# Reshaping a minibinder against MntR

The surface that this minibinder covered on MntR, a bacterial transcriptional regulator, was mostly helical. It included a pair of leucines, a tyrosine with a histidine nearby, and a scattering of glutamates and basic residues. The 65-residue binder lay across it with two helices and the loop between them.

The target sequence: MVSSESLEMYLETILLLEKSHGHAHGVEIARELGVSKASVTKAMKKLQTRGFIYKESYGTITLTERGMELSSSIYKKHELIKRYLMHSLNLEESEAEENACRMEHIVTDSFIKAAKTYLESQDILFR

The starting binder: DDEEEKRYIKWVMNKLIRMARSGSSLSRKKMERIFSGIEKDLEKYGMKAELRELRRARREYRRRR

Here is the predicted structure of the unmutated complex.
Amino acid sequence: MVSSESLEMYLETILLLEKSHGHAHGVEIARELGVSKASVTKAMKKLQTRGFIYKESYGTITLTERGMELSSSIYKKHELIKRYLMHSLNLEESEAEENACRMEHIVTDSFIKAAKTYLESQDILFR
Amino acid sequence: DDEEEKRYIKWVMNKLIRMARSGSSLSRKKMERIFSGIEKDLEKYGMKAELRELRRARREYRRRR
Repeated sequence: MVSSESLEMYLETILLLEKSHGHAHGVEIARELGVSKASVTKAMKKLQTRGFIYKESYGTITLTERGMELSSSIYKKHELIKRYLMHSLNLEESEAEENACRMEHIVTDSFIKAAKTYLESQDILFR
Repeated sequence: DDEEEKRYIKWVMNKLIRMARSGSSLSRKKMERIFSGIEKDLEKYGMKAELRELRRARREYRRRR
């Protein structure tokens, strides 16, 4: 099963692999995520259809501009969640970081909106 | 803006550190290349504290065999 949070995990894996030589391969993604080649093929087709990756000869994969925008969106959710946890629950930064990383792919838009509203009410803003 | 880009680069660095600590299935050679790529980004933006943190995680990764 390939959900939206699963697609974000695939995208993040591609992002990291690109730091090596500017691209990723499906076999590397399958290996790192512990999923079948068939699962990677399905996820890559979905990412490609949505315009988030280029899939080229010999299975090389790179992020598009839209793929990088999605990565930036995930990062912004991470930062919002981390700050929310630190200020609402008084978590230490390292604990908030850990939980934000776990949560960034699964929280609903309603959660994000509520967390943002809370931070704004406490005069804590992203700048 | 440079400050937003620095925060984004730090987020990417933290993903790599997590990958390394959780026991990546990628080859050591591939992992070392990823470390080097992100180290280059940190150097470009003068992110000294983050560079020290990444280098510590890199040494820890190398010791795990």

Nothing here was measured: the structures were predicted, and each effect on binding was judged from a model's assessment of the interface. Every variant was built on the best design so far, the incumbent, and compared with it. Substitutions always refer to the binder.

## Y8E

Tyr8, in the binder's first helix, lay against the target's Tyr75 and hydrogen-bonded to its Ser71. With glutamate there, predicted binding was far weaker, and the model found no convincing placement for the binder. Exchanging a broad aromatic ring for a smaller, charged side chain probably removed an important support.

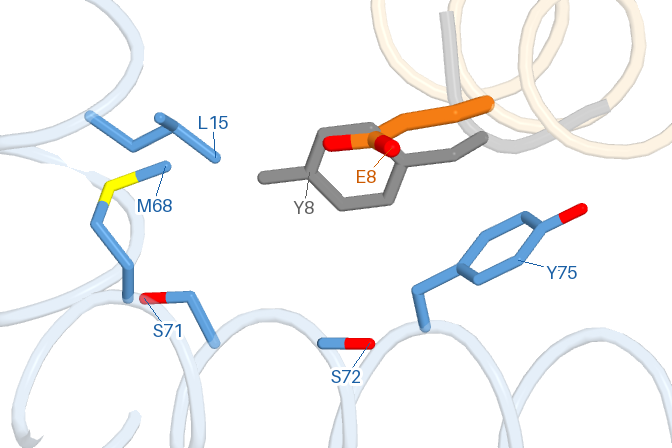
Y8E near the target's Ser71 and Tyr75, with the old side chain in gray, the new one in orange and target residues in blue. Only one of the repeated predictions is pictured each time, with dashes for its possible hydrogen bonds; only those that persist from model to model count as bonds in the text.

## L26Y

Leu26, in the binder's loop, nestled against Leu17, Glu28 and Glu32 of the target. The tyrosine variant came out far behind in the prediction, with no reliable binding arrangement. A space that suited a leucine may have been too cramped for a longer, rigid ring.

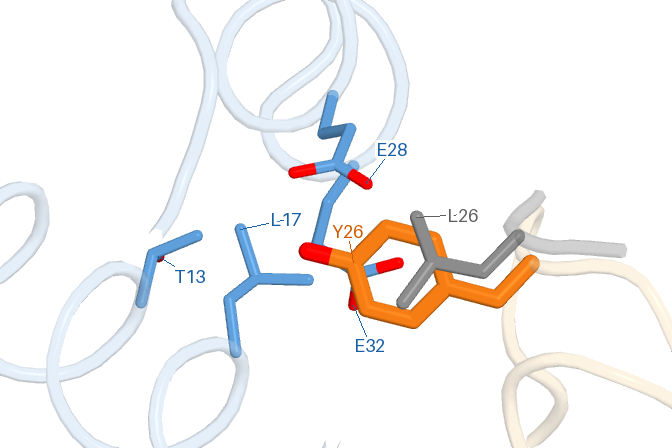
L26Y with the target's Leu17, Glu28 and Glu32.

## I34M

From the second helix, Ile34 rested on the target's Leu16, Leu17 and Ser20. Methionine was predicted to diminish binding. It reached the same residues, but the backbone hydrogen bond from the binder's Ser25 to the target's Glu32 disappeared. A flexible chain may have seated this region less firmly than branched isoleucine did.

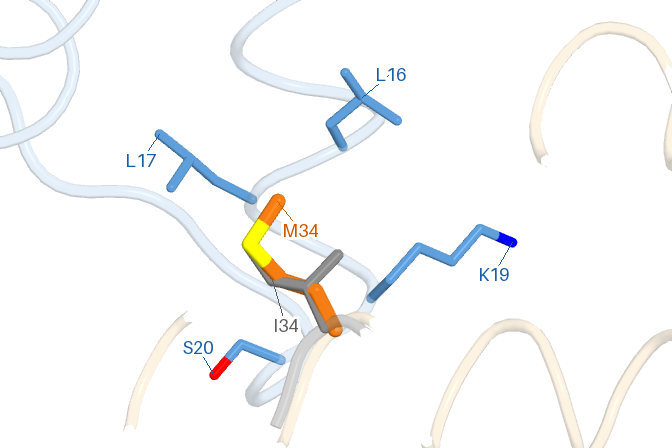
I34M beside the target's Leu16, Leu17 and Ser20.

## R18Q

Arg18, in the first helix, leaned on the target's Cys101. Predicted binding was reduced when it became glutamine. The shorter side chain only grazed Cys101, and the loop again lost its backbone bond to the target's Glu32. Arginine's reach probably mattered, and its charge may have suited the nearby Glu98 of the target.

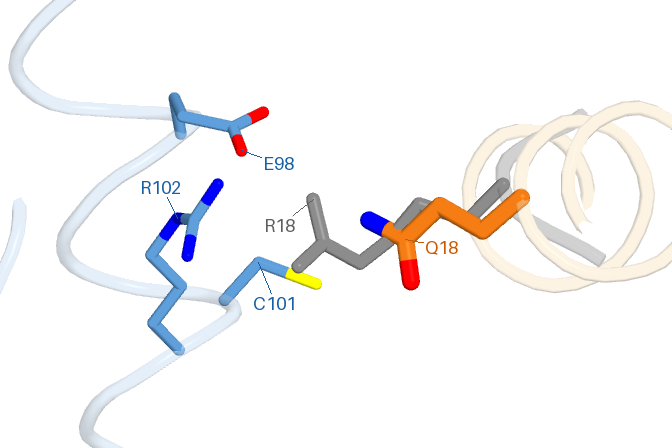
R18Q with the target's Glu98, Cys101 and Arg102.

## S25P

The loop's Ser25 touched the target's Arg31 and made that backbone hydrogen bond to Glu32. Proline left predicted binding essentially unchanged, and the starting design remained the incumbent. The ring sat against both target residues, but the hydrogen bond was gone, as might be expected of a residue with no backbone NH. Extra packing perhaps offset the loss.

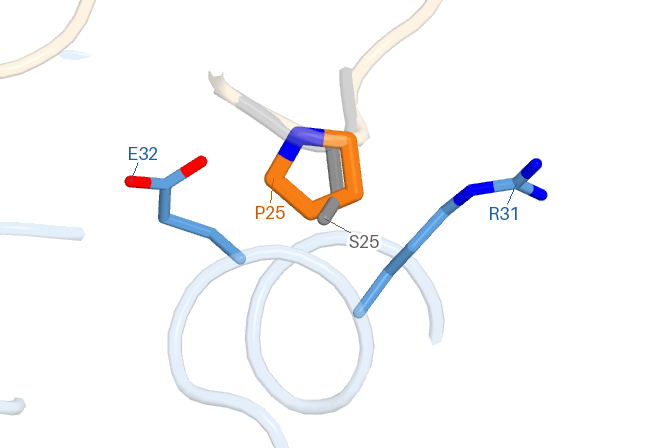
S25P next to the target's Arg31 and Glu32.

## S25K

The same serine, with its contacts to the target's Arg31 and Glu32, was next replaced by lysine. Predicted binding was stronger, and this variant became the incumbent. Lys25 kept both the packing and the backbone bond, so no new contact explained the gain. A positive charge near Glu32 may have helped, although no salt bridge appeared.

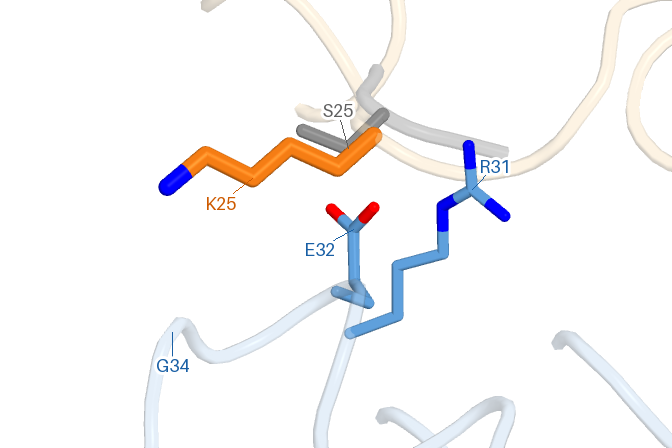
S25K with the target's Arg31, Glu32 and Gly34.

## S24V

One step back along the loop, Ser24 made its own hydrogen bond to the target's Glu32. Valine cut predicted binding sharply. It hardly met the glutamate, and the binder's Lys25 lost its backbone bond too. Valine has no hydroxyl to offer a carboxylate, and its branching may also have disturbed the loop, loosening both ties at once.

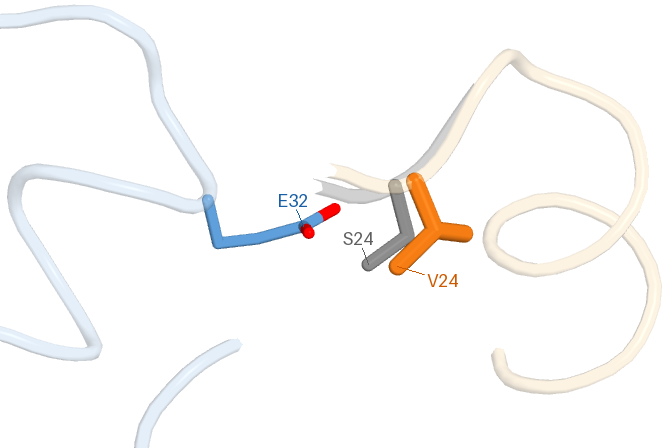
S24V beside the target's Glu32.

## Y8F, W11I and I34Y

This variant altered Tyr8, the partner of the target's Ser71 and Tyr75, and Ile34, which covered the leucine pair. It also replaced Trp11 of the first helix, which packed against the target's Glu12, Ile74, Tyr75, His78 and Glu104 and hydrogen-bonded to the last of these.

Predicted binding was much weaker, and no trustworthy complex emerged. Losing the large indole was a plausible cause, but the missing hydroxyl at position 8 and the added bulk at 34 could not be ruled out.

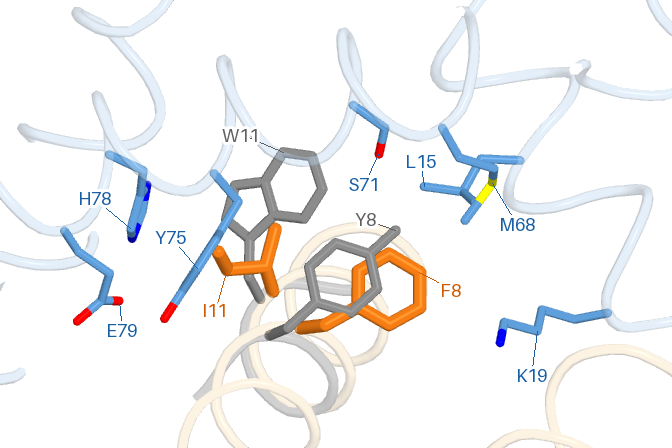
W11I and Y8F, laid onto the earlier design's pose, near the target's Ser71, Tyr75 and His78.

## R33A

In the incumbent, Arg33 of the second helix lay against the target's Ser20. Trimming it to alanine was predicted to boost binding, so R33A joined S25K in the incumbent. Ala33 still touched Ser20, and the contacts alone did not account for the improvement. Alanine favors helices and may have provided the same contact without a long, mobile side chain to accommodate.

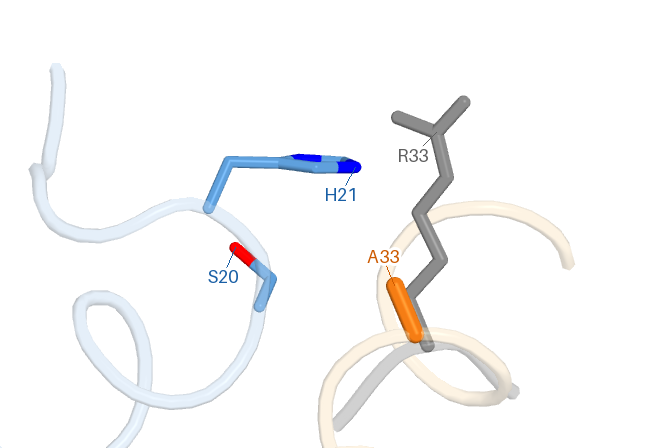
R33A with the target's Ser20 and His21.

## E43K

Glu43, farther along the second helix, had no lasting contact with the target. When its charge was reversed, predicted binding stayed about level, and the substitution was not kept. Lys43 likewise stayed clear of the target, which probably explained the indifference. Elsewhere, the binder's Arg7 picked up a hydrogen bond to the target's Tyr75 without evident benefit.

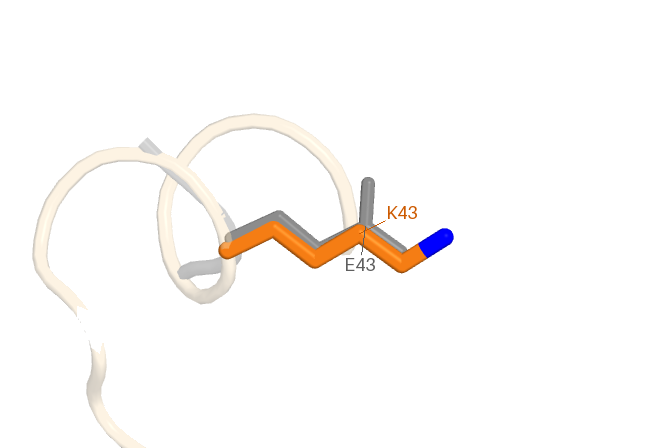
E43K, with no target residue close enough to be drawn.

## V12I, S24A and I34V

Val12, in the first helix, only brushed the target's Leu15, Leu16 and Lys19. It was changed together with Ser24, the partner of Glu32, and Ile34, which sat on Leu16 and Leu17. The combination came out behind in the prediction.

Ile12 settled against Leu15 and Lys19, and the binder's Leu26 gained a backbone bond to Glu32. However, Ala24 lost the serine's hydrogen bond and Val34 scarcely reached the leucines. Those losses may have outweighed the gains, though the individual effects were not separated.

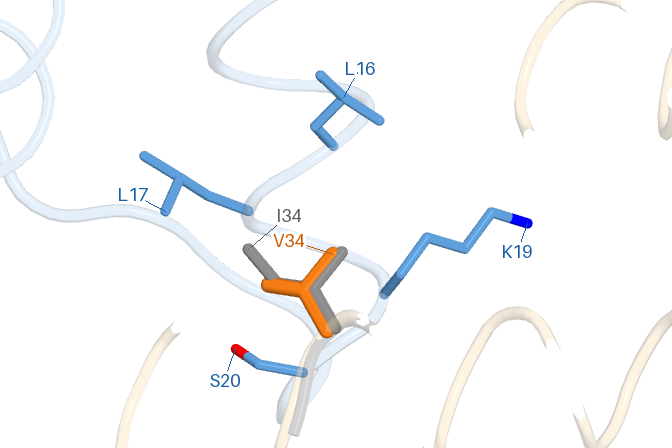
I34V near the target's Leu16, Leu17, Lys19 and Ser20.

## Y8H

Tyr8 still lay on the target's Tyr75 and bonded to Ser71 when histidine was tried in its place. Predicted binding was weaker. His8 preserved both interactions, and the binder's Val12 gained packing against the target's Leu15, so no lost contact explained the result. The smaller, more polar ring may have been an incomplete substitute for tyrosine.

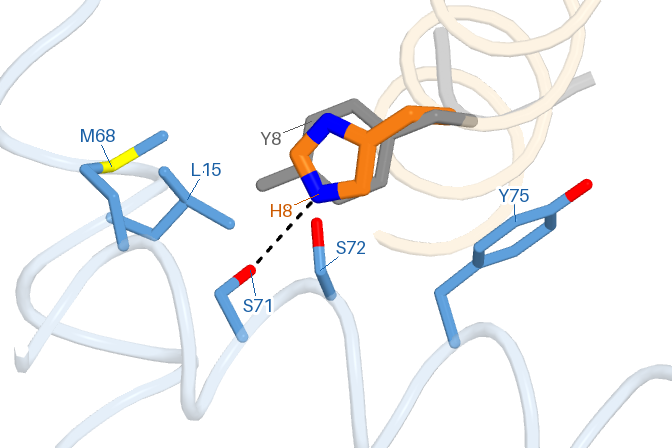
Y8H with the target's Ser71 and Tyr75.

## K15E

Lys15, in the first helix, formed salt bridges with the target's Glu12 and Glu104 while lying along Glu12 and Leu16. Glutamate was predicted to diminish binding severely, leaving the model unable to settle on a complex. The likely reason was electrostatic: an acid now stood where a positive charge had linked two other acids.

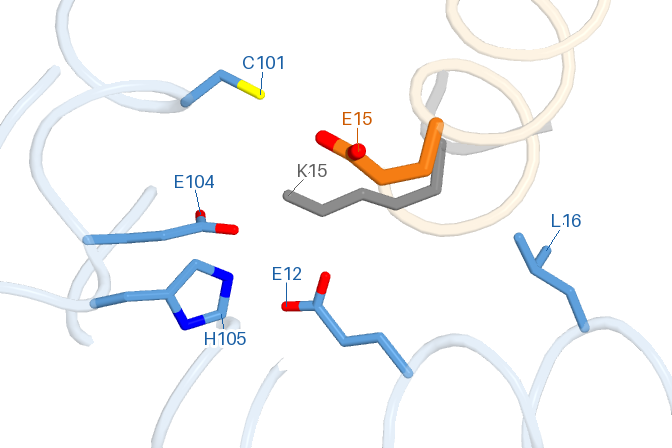
K15E, laid onto the earlier design's pose, near the target's Glu12, Leu16 and Glu104.

## E4I, S24G and A33E

Near the start of the first helix, Glu4 touched and hydrogen-bonded to the target's Tyr75. This variant changed it along with Ser24, bonded to Glu32, and Ala33, resting on Ser20. Predicted binding was reduced.

Ile4 and Gly24 kept only faint contact with their old partners. Glu33 touched Ser20 and reached the target's His21, forming a hydrogen bond there, while the backbone of the binder's Lys25 gained one to Arg31. The new bonds apparently did not compensate, but no single substitution could be blamed.

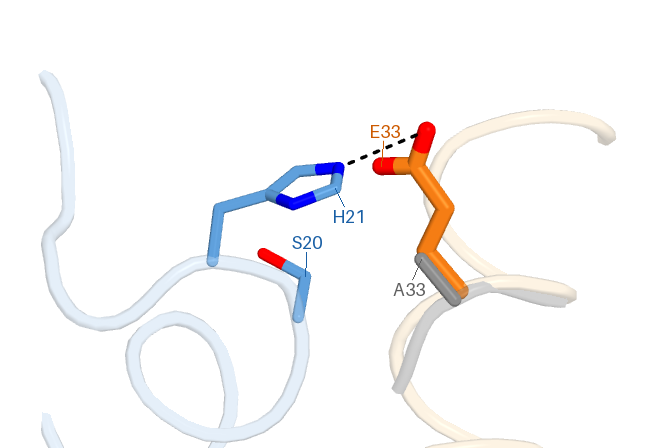
A33E beside the target's Ser20 and His21.

## K25V

Lys25 lay against the target's Arg31, with its backbone bonded to Glu32. With valine instead, the design fell behind in the prediction. Val25 kept the Arg31 contact but not the hydrogen bond. Proline had shed that bond at no apparent cost relative to serine, so the drop may have owed as much to giving up lysine's length and charge.

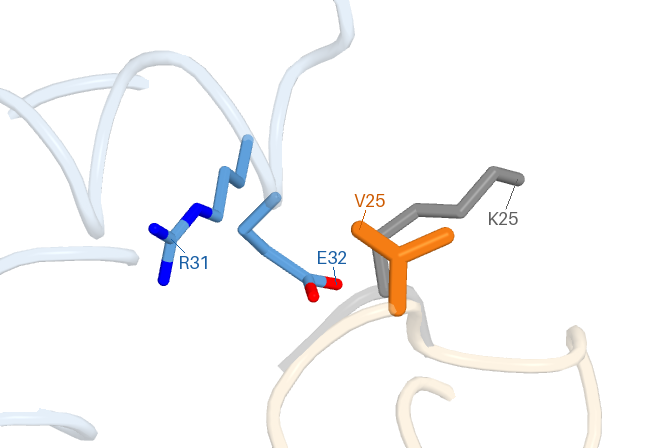
K25V with the target's Arg31 and Glu32.

## Y8L

Another variant exchanged Tyr8, the ring facing the target's Ser71 and Tyr75, for leucine. Predicted binding was far weaker. Leu8 merely skimmed Met68 and Tyr75, and the binder's Glu4 lost its hold on Tyr75, although Val12 moved into contact with the target's Leu15, Leu16 and Lys19.

Hydrophobicity alone was evidently not enough. Histidine had cost less than leucine or glutamate, which suggested that this site favored a flat ring able to hydrogen-bond.

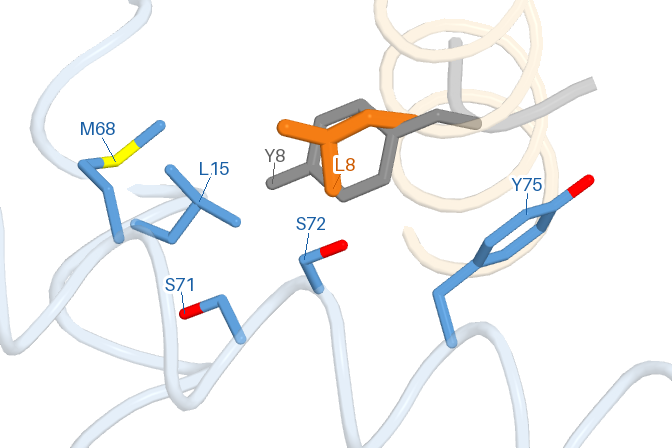
Y8L near the target's Met68, Ser71 and Tyr75.

## N14D, K25S and A33R

Asn14, in the first helix, hydrogen-bonded to the target's Glu97. It became aspartate, while Lys25 (against Arg31 and Glu32) and Ala33 (against Ser20) returned to their starting identities. Predicted binding dropped steeply.

Asp14 placed a negative charge near Glu97 in place of the hydrogen bond. Ser25 kept the loop contacts, Arg33 added a bond to His21, and the binder's Arg7 bonded to Tyr75. Repulsion probably contributed, but two earlier gains had also been undone, so the aspartate's share was unclear.

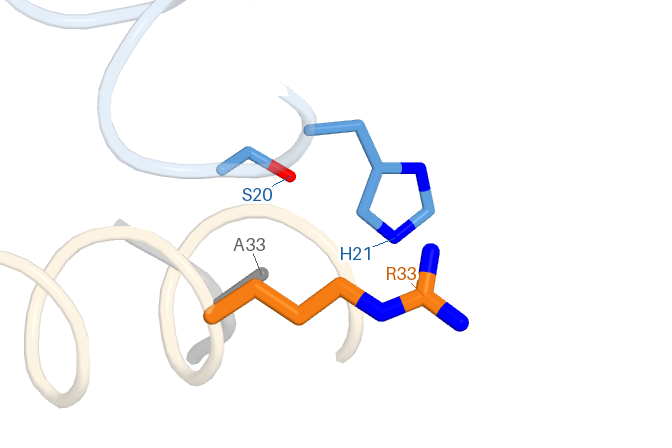
A33R with the target's Ser20 and His21.

## W11N, S24K and K25D

Trp11 spanned the target's surface from Glu12 and Glu104 to Ile74, Tyr75 and His78, while Ser24 and Lys25 held Glu32 from the loop. Replacing all three put the variant far behind in the prediction, without a credible docking position. Asparagine could hardly cover the indole's area, Lys24 lacked the serine hydroxyl, and Asp25 brought an acid to the position beside Glu32. Any of these could have contributed.

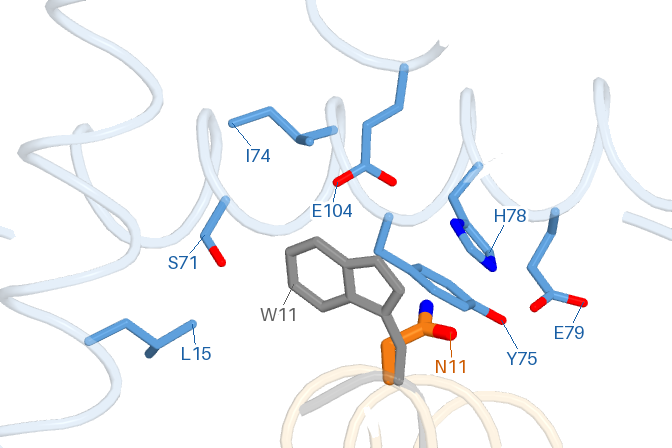
W11N, laid onto the earlier design's pose, near the target's Ile74, Tyr75, His78 and Glu104.

## R7G, E43K and R65Q

Arg7, in the first helix, lay against the target's Tyr75, whereas Glu43 and the C-terminal Arg65 had no steady partners on the target. With all three substituted, predicted binding was improved, and the variant became the incumbent.

Gly7 hardly touched Tyr75, and Lys43 and Gln65 stayed off the interface. The binder's Glu4 traded its Tyr75 contacts for a salt bridge to the target's Lys76, and Tyr8 gained packing on Ser71 and Ser72. Removing the arginine may have let this end of the helix resettle. E43K had been neutral alone, but neither R7G nor R65Q was tested separately, so the gain belonged to the set.

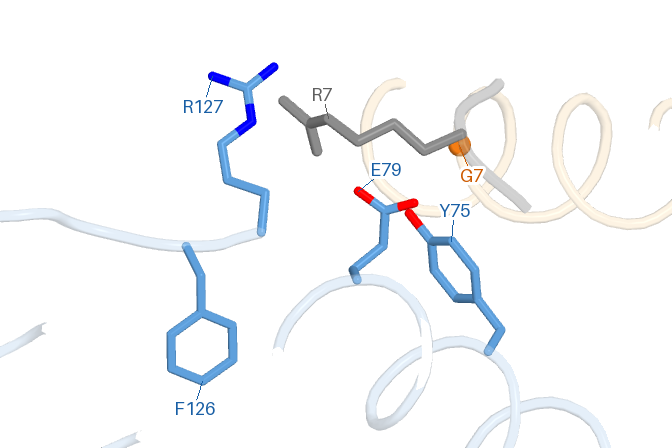
R7G near the target's Tyr75, Glu79, Phe126 and Arg127.

## The resulting design

That variant was the best overall, carrying R7G, S25K, R33A, E43K and R65Q. Its predicted binding was much stronger than that of the starting design, and its interface was modelled with confidence.

The final sequence: DDEEEKGYIKWVMNKLIRMARSGSKLSRKKMEAIFSGIEKDLKKYGMKAELRELRRARREYRRRQ

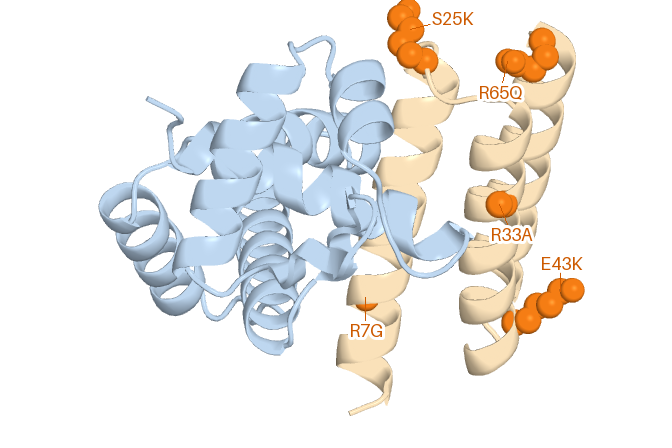
The whole final complex, with the target in pale blue, the binder in pale orange and the side chains that differ from the start as orange spheres.

## What MntR wants from a binder

Along the first helix, the predictions favored tyrosine at position 8 against the target's Ser71 and Tyr75, lysine at 15 between Glu12 and Glu104, and the long arginine at 18 against Cys101, which also paired with Glu98 in the final model. Trp11 made broad contact and Asn14 bonded to Glu97. Both looked worth keeping, although they were only ever changed in combinations.

In the loop, the predictions favored serine at 24 to bond with the target's Glu32, lysine at 25, and leucine at 26 against Leu17. On the second helix, they preferred isoleucine at 34 over the target's leucines, with a small alanine at 33. The binder's Lys30 and Asp41 formed salt bridges with the target's Glu28 and Lys19, but were never varied.

The predictions argued against acids facing the target's glutamates, most clearly at position 15, against non-aromatic residues at 8, and against valine at 24 or tyrosine at 26. Every gain in predicted binding came from changes at the margins of the interface or beyond it, with the central side chains left intact.